The target is the antirestriction protein ArdA from Paenibacillus flagellatus.

Target sequence: MVEIKVYISNLAKYNDGELVGDWITLPTDSEILESFIEKILGEDDEYAIHDYEAFFSIYEFDNPYKLNELLQQLKSYDSRLIQSLFYNLSSLEDVLRVLGSGEYSCYYDMESMQDVGL

Starting binder sequence: NILEAILEALLEYLKRRRQKKRRAIFKKYKKLFAKVGKGSPERKKLIKQFRSELSELTRKHQAKLRKIRAKFMKLQQEQNKNNGFYVKIKQ

Predicted structure:
Amino acid sequence: MVEIKVYISNLAKYNDGELVGDWITLPTDSEILESFIEKILGEDDEYAIHDYEAFFSIYEFDNPYKLNELLQQLKSYDSRLIQSLFYNLSSLEDVLRVLGSGEYSCYYDMESMQDVGL
Amino acid sequence: NILEAILEALLEYLKRRRQKKRRAIFKKYKKLFAKVGKGSPERKKLIKQFRSELSELTRKHQAKLRKIRAKFMKLQQEQNKNNGFYVKIKQ
Repeated sequence: MVEIKVYISNLAKYNDGELVGDWITLPTDSEILESFIEKILGEDDEYAIHDYEAFFSIYEFDNPYKLNELLQQLKSYDSRLIQSLFYNLSSLEDVLRVLGSGEYSCYYDMESMQDVGL
Repeated sequence: NILEAILEALLEYLKRRRQKKRRAIFKKYKKLFAKVGKGSPERKKLIKQFRSELSELTRKHQAKLRKIRAKFMKLQQEQNKNNGFYVKIKQ
């Protein structure tokens, strides 16, 4: 299963020289993610991603809810397939495009090679 | 497996180093913030410098981690291929 970690920061506190934030692992339940962000924000209204552990690049203002949805979609695929596609494409967007279009063949060969499309 | 264990140990080591550098930046700027008035032009400059140091630290470490992950991903693909698993992208 493919997982990432992101550090969500309270941006108002950060702009005032304070570090208020915490790490969360994705994918997770969307309600858990929402509650986590609400807790970090308190009465403030802006957050950002200020650090991460992921196999792809994550930017400060990327949407963590969108990341969570994408990673939920990846859960249904073999992790070796995801690794192989990313190794060849080097872009999460391209991996998702190829997965969605089905423009790949996956081979399992313990004794002989087979084309295992889908 | 052994490749994954080595990668995780290396990532944990680099994470600890990054945390140390982040704490050092915090200590430095917490002292500097204490010397200037809240809302002053001097404090606004310090906040920009603080954010710049933190973002540069993250950028440098993420660039290093990408290189390490790329090397391990290559080795993992070779191991998968030796175990009879590979993927061909259609063009």

All structures and effects on binding here are computed from a model of the interface, not measured.

The starting binder is the first parent sequence, so how does its mutant Arg18→Gln + Phe26→Leu + Arg51→Trp compare? Arg18 forms a salt bridge with target Asp51, Phe26 rests on target Leu19, and Arg51 hydrogen-bonds to target Tyr14 and Asn15.

Prediction: Computed binding goes down. Leu26 still meets target Leu19, but Gln18 loses the salt bridge, and Trp51 lies against target Tyr14 and Leu19 without hydrogen bonds. The missing polar contacts may explain the loss.

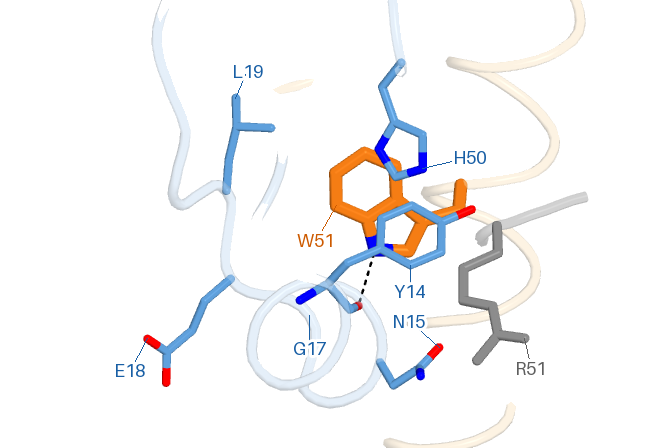
Arg51→Trp near target Tyr14, Asn15 and Leu19, with the old side chain gray, the new one orange and target residues blue. Only one of the repeated predictions is pictured each time, with dashes for its possible hydrogen bonds; some don't hold up in repeat predictions, and the text doesn't count them.

What follows from Arg51→Glu + Arg66→Lys + Val87→Pro? Arg51 bonds to target Tyr14 and Asn15, Arg66 grazes target Tyr52 and Ser57, and Val87, in the binder's strand, contacts target Leu81, Ser84 and Tyr104.

Prediction: A large predicted loss, and the binder cannot be placed reliably. Proline may distort the strand that pairs with the target, though the swaps cannot be judged separately.

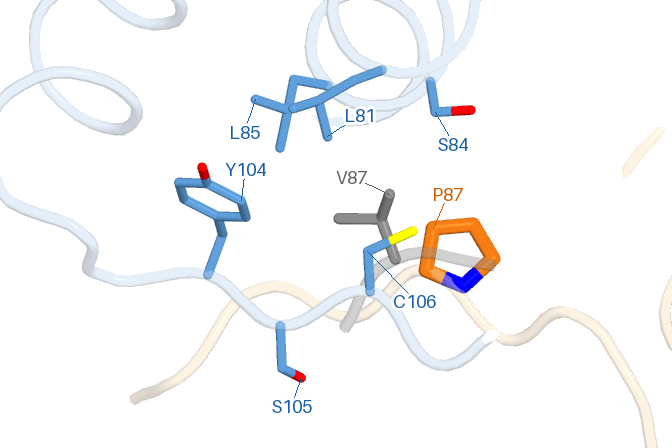
Val87→Pro beside target Leu81, Ser84 and Tyr104.

How does Lys15→Phe + Phe26→Leu + Phe85→Met fare? Lys15 brushes target Glu53, Phe26 meets target Leu19, and Phe85 sits among target Arg80, Leu81, Cys106 and Tyr108.

Prediction: It scores below the parent sequence. Phe15 reaches target Lys5, Trp23 and Glu53, and the other two keep their partners, but binder Met73 loses target Phe86 and binder Gln77 loses target Ser84. Leucine and methionine may fill their sites less well than aromatic rings.

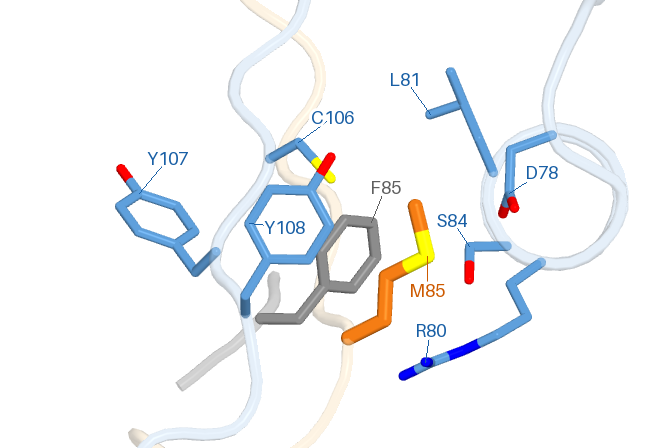
Phe85→Met among target Arg80, Leu81, Cys106 and Tyr108.

What does Arg51→His do alone? This arginine, in the binder's second helix, lies against target Tyr14 and Asn15 and hydrogen-bonds to both.

Prediction: Computed binding goes up sharply, and this mutant becomes the parent sequence. His51 rests on target Tyr14 and bonds to its backbone. New hydrogen bonds also join binder Glu4 to target Gln83 and binder Arg43 to the backbone of target Asp16. A compact polar ring probably fits here better than a long, flexible chain.

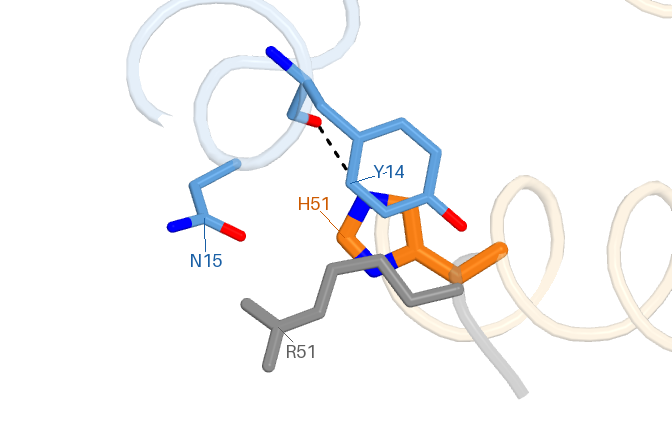
Arg51→His beside target Tyr14 and Asn15.

Where does Lys15→Arg + Arg43→Lys + Gln62→His land? Lys15 now contacts target Lys5 and Trp23, Arg43 has a salt bridge and hydrogen bond with target Asp16, and Gln62 bonds to target Asp51 and Tyr52.

Prediction: The calculation disfavors it. His62 preserves both bonds, but Lys43 hardly reaches target Asp16. Arg15 pairs with target Glu53 while approaching the positive target Lys5. That repulsion and the lost Asp16 bonds may outweigh the new salt bridge.

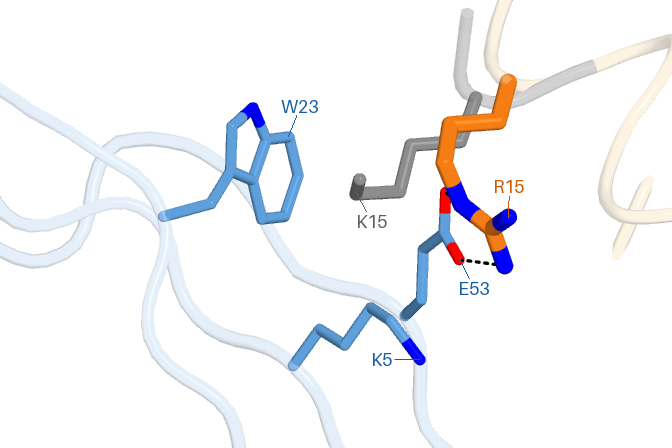
Lys15→Arg near target Lys5, Trp23 and Glu53.

Asn80, late in the binder's second helix, leans on target Arg80. What happens with Asn80→Trp?

Prediction: A predicted loss. Trp80 touches target Arg80 and Gln83, but binder Glu4 loses its bond to Gln83 and binder Met73 leaves target Phe86. The bulky ring seems to unsettle neighboring contacts.

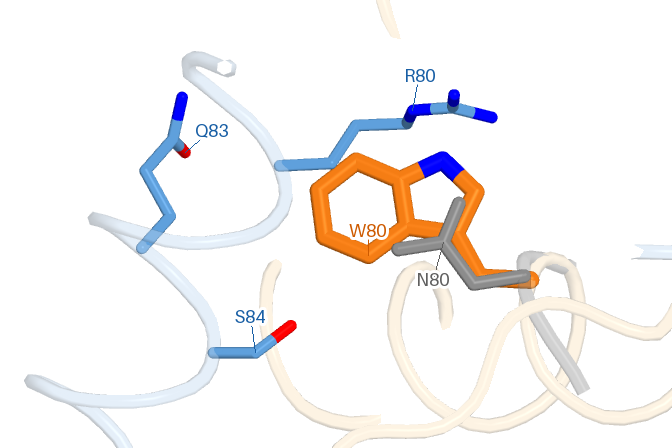
Asn80→Trp beside target Arg80, Gln83 and Ser84.

What is the effect of Arg22→Leu + Gln62→Trp + Gln77→Leu? Arg22 skims target Tyr7, Leu19, His50 and Asp51. Gln62 hydrogen-bonds to target Asp51 and Tyr52, and Gln77 to target Ser84.

Prediction: This mutant scores far below the parent sequence. Leu22 meets target Tyr14 and Leu19, Trp62 spreads across a patch including target Ile49, Tyr52 and Tyr59, and Leu77 stays against target Ser84 and Tyr87. The added nonpolar contact apparently cannot replace the glutamines' hydrogen bonds.

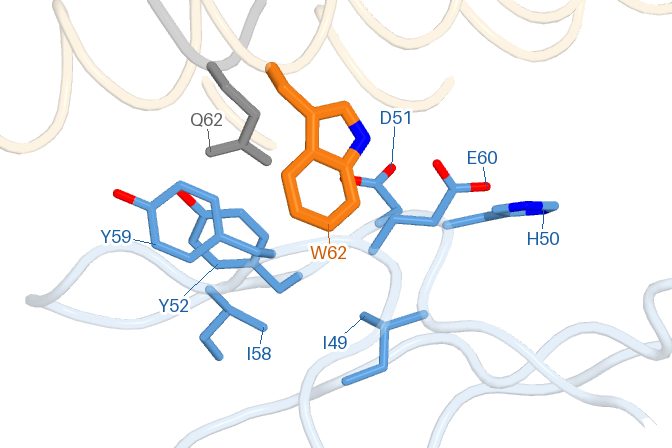
Gln62→Trp near target Ile49, Asp51, Tyr52 and Tyr59.

How does Arg43→His + Thr58→Phe + Arg69→Tyr compare? Arg43 pairs with target Asp16 and Thr58 touches target Asp51. Arg69 forms a salt bridge with target Glu53 and bonds to the backbone of target Ala54.

Prediction: A predicted gain, so all three swaps enter the parent sequence. Phe58 covers target His50, Asp51 and Tyr52. Tyr69 lies along target Glu53, Ala54 and Phe55 and keeps the backbone bond, while His43 only grazes target Asp16. Aromatic coverage of this stretch plausibly outweighs the lost salt bridges, though no swap is isolated.

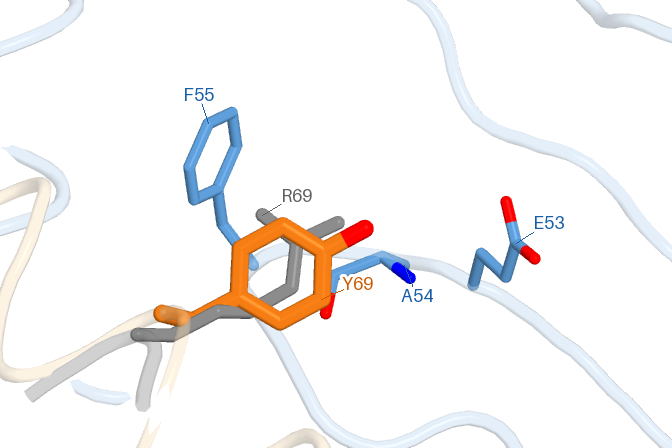
Arg69→Tyr beside target Glu53, Ala54 and Phe55.

What comes of Gln77→Tyr + Asn80→Phe + Lys90→Asn? Gln77 hydrogen-bonds to target Gln83 and Ser84, Asn80 contacts target Arg80, and Lys90 pairs backbone to backbone with target Glu103.

Prediction: Computed binding goes down steeply, leaving no dependable placement from which to read contacts. Given the earlier tryptophan result, a ring at binder position 80 is one suspect.

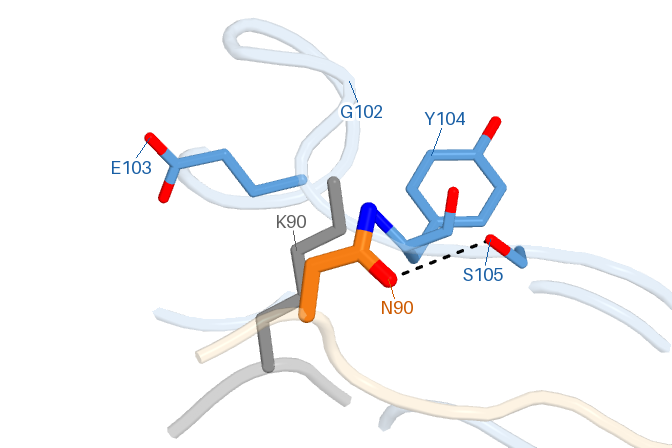
Lys90→Asn near target Glu103, Tyr104 and Ser105.

Binder Asn82 has no lasting contact with the target. What does Asn82→Ala do?

Prediction: It scores level with the parent sequence and is not kept. Ala82 merely brushes target Met113, suggesting that this position contributes little.

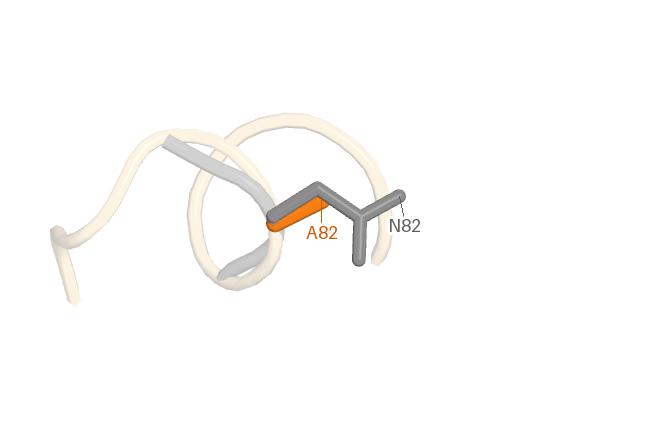
Asn82→Ala, with no target residue near enough to draw.

How does Glu12→Gln + Leu65→Lys + Lys90→Asp turn out? Glu12 lightly touches target Lys5, Leu65 skims target Tyr52 and Glu53, and Lys90 lies against target Glu103 and Tyr104.

Prediction: It is strongly disfavored by the calculation. Gln12 has no steady partner, yet Lys65 gains bonds to target Tyr52 and Glu53, and Asp90 adds one to the backbone of target Tyr104. These contacts do not explain the drop, although aspartate beside target Glu103 may bring charge repulsion.

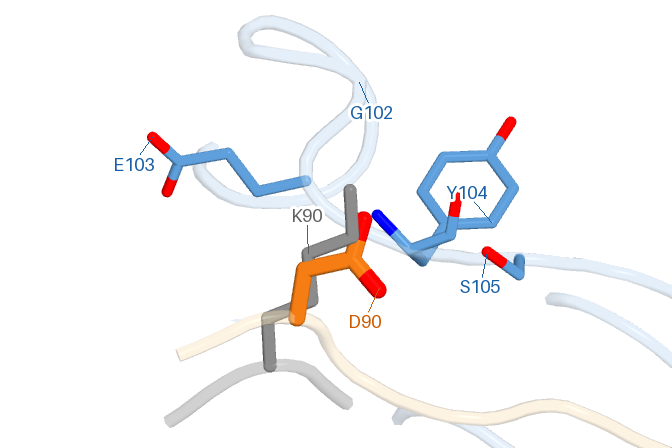
Lys90→Asp beside target Glu103 and Tyr104.

What about Ile47→His + Gln62→Leu + Ile89→Ser? Ile47 meets target Asp16, Gln62 bonds to target Asp51 and Tyr52, and Ile89 nestles among target Leu85, Asn88 and Leu89.

Prediction: The predicted loss is large. His47 and Ser89 make only faint contacts, and Leu62 touches target Tyr52 without hydrogen bonding. Removing a hydrophobic anchor and a polar one together is the likely cost.

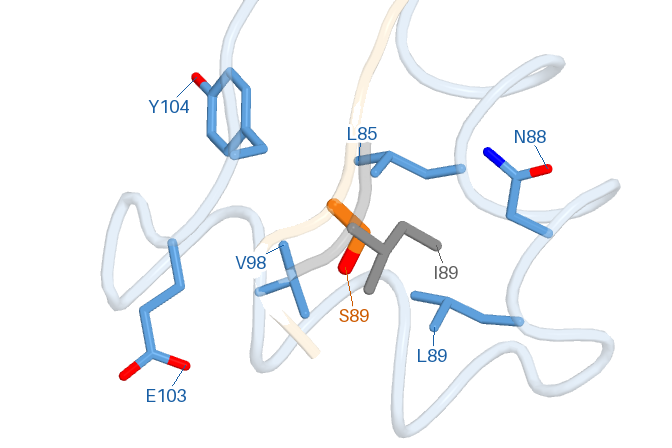
Ile89→Ser among target Leu85, Asn88 and Leu89.

Binder Tyr69 lies along target Glu53, Ala54 and Phe55, bonding to the Ala54 backbone. How does Tyr69→Ser fare?

Prediction: Computed binding falls a long way. Ser69 scarcely reaches target Ala54 and Phe55, and binder Arg66 also loses its bond to Ala54. Serine retains a hydroxyl, so tyrosine's reach and broad surface appear to be what matter.

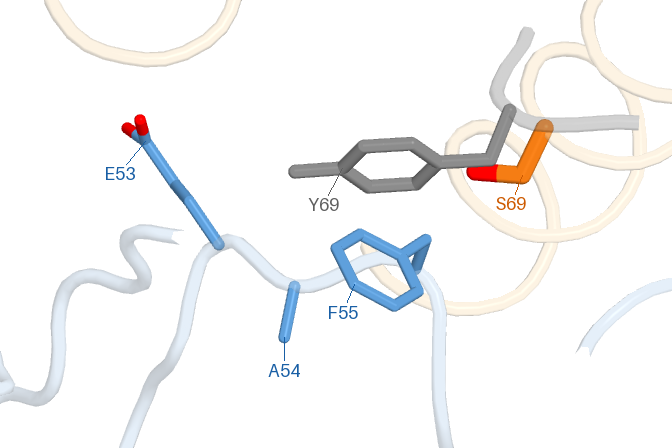
Tyr69→Ser beside target Glu53, Ala54 and Phe55.

What does Gln77→Tyr do by itself? The glutamine hydrogen-bonds to target Gln83 and Ser84 and rests against target Tyr87.

Prediction: Computed binding is about unchanged, and the parent sequence stays. Tyr77 gives up the hydrogen bonds but contacts target Ser84 and Tyr87, where its ring may compensate. This swap alone therefore does not account for the earlier triple mutant's loss.

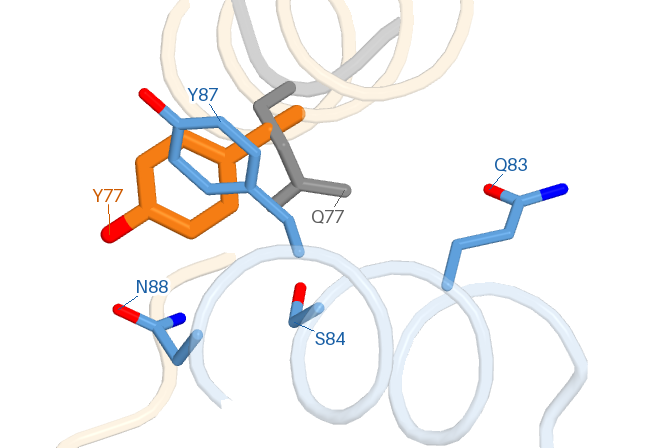
Gln77→Tyr near target Gln83, Ser84 and Tyr87.

Binder Lys88 pairs with the backbone of target Ser105 and touches target Tyr107. What follows from the charge reversal Lys88→Glu?

Prediction: The calculation has no real preference, so lysine remains. Glu88 keeps the backbone pairing and hydrogen-bonds to target Tyr107. The backbone probably matters more here than the charge.

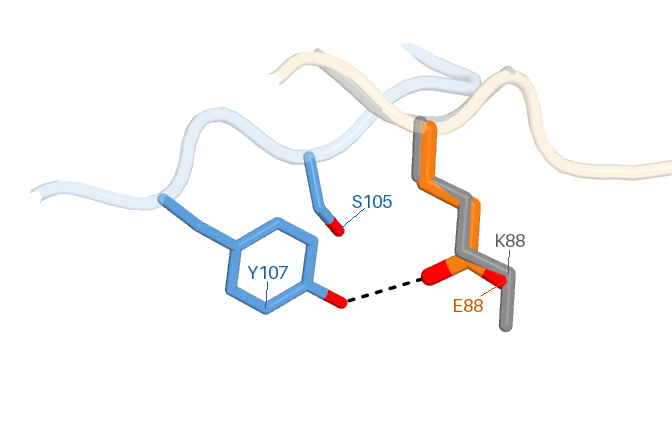
Lys88→Glu beside target Ser105 and Tyr107.

Where does Asn82→Ala + Tyr86→Ile + Lys90→Asn land? Asn82 has no steady partner, while Tyr86 and Lys90 make backbone bonds with target Tyr107 and Glu103, respectively.

Prediction: It roughly ties with the parent sequence and is not adopted. Both backbone bonds survive, Ala82 stays free, and Asn90 adds a bond to target Ser105. Tolerance of Asn90 here, and of Tyr77 before, points to Phe80 or the combination as the trouble in the mutant carrying all three.

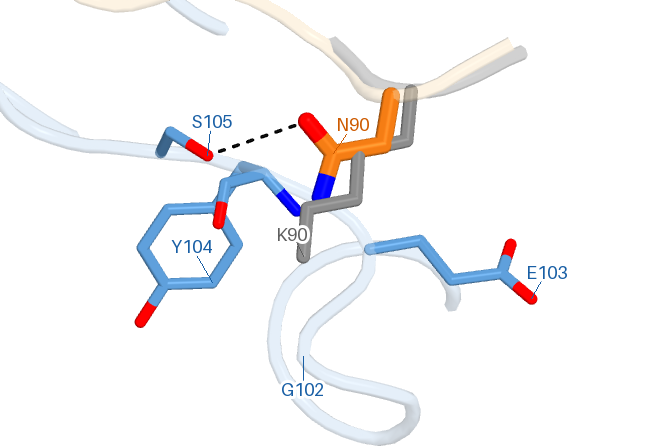
Lys90→Asn alongside target Glu103, Tyr104 and Ser105.

And Tyr86→Ile alone? This binder tyrosine lies against target Tyr107, and their backbones pair.

Prediction: There is no clear predicted gain or loss, and tyrosine stays. Ile86 loses the close packing but holds the backbone bond, which seems to be this position's main contribution.

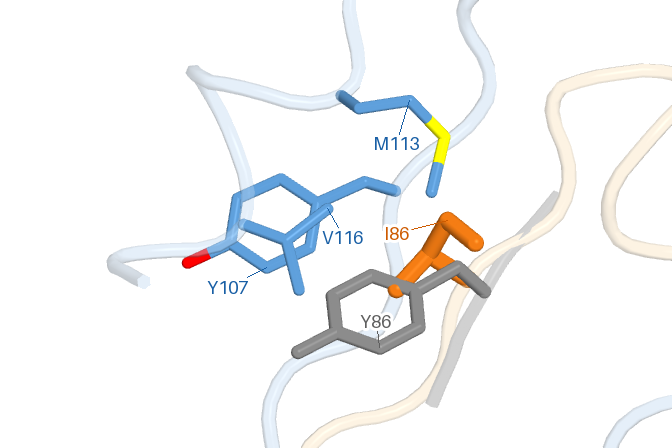
Tyr86→Ile near target Tyr107, Met113 and Val116.

The best design carries Arg43→His + Arg51→His + Thr58→Phe + Arg69→Tyr. It scores far above the start, with a confidently predicted interface.

Final binder sequence: NILEAILEALLEYLKRRRQKKRRAIFKKYKKLFAKVGKGSPEHKKLIKQFHSELSELFRKHQAKLRKIYAKFMKLQQEQNKNNGFYVKIKQ

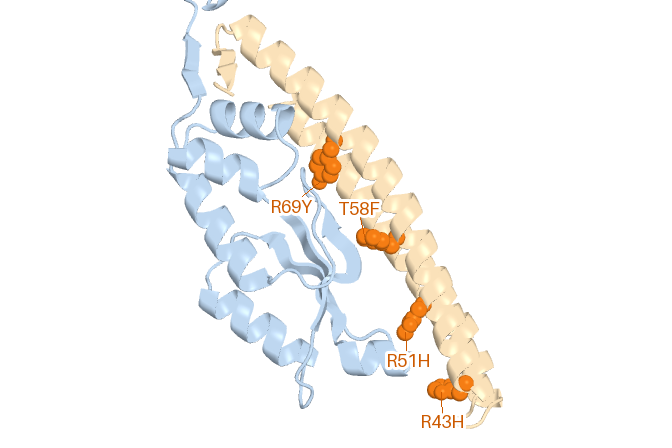
The final complex, with the target pale blue, the binder pale orange and side chains that differ from the start as orange spheres.

Along the binder's second helix, the predictions favor a compact, hydrogen-bonding histidine at 51 against target Tyr14 and a long-reaching tyrosine at 69 over target Glu53 to Phe55. Between them, phenylalanine at 58 and a polar side chain at 62 appear to suit target His50 to Tyr52, though both positions were changed only in combination.

The binder's strand pairs with the target backbone from Glu103 to Asp109, and the favored designs keep hydrophobic Phe85, Val87 and Ile89 facing the target helix around Leu81 and Leu85. Binder positions 77, 82, 86 and 88 tolerate the single swaps tried. The calculations argue against a bulky ring at 80 and a short side chain at 69. Less directly, they also disfavor proline in the strand, serine at 89, aspartate at 90, nonpolar residues at 62 and loss of the Arg18 salt bridge to target Asp51.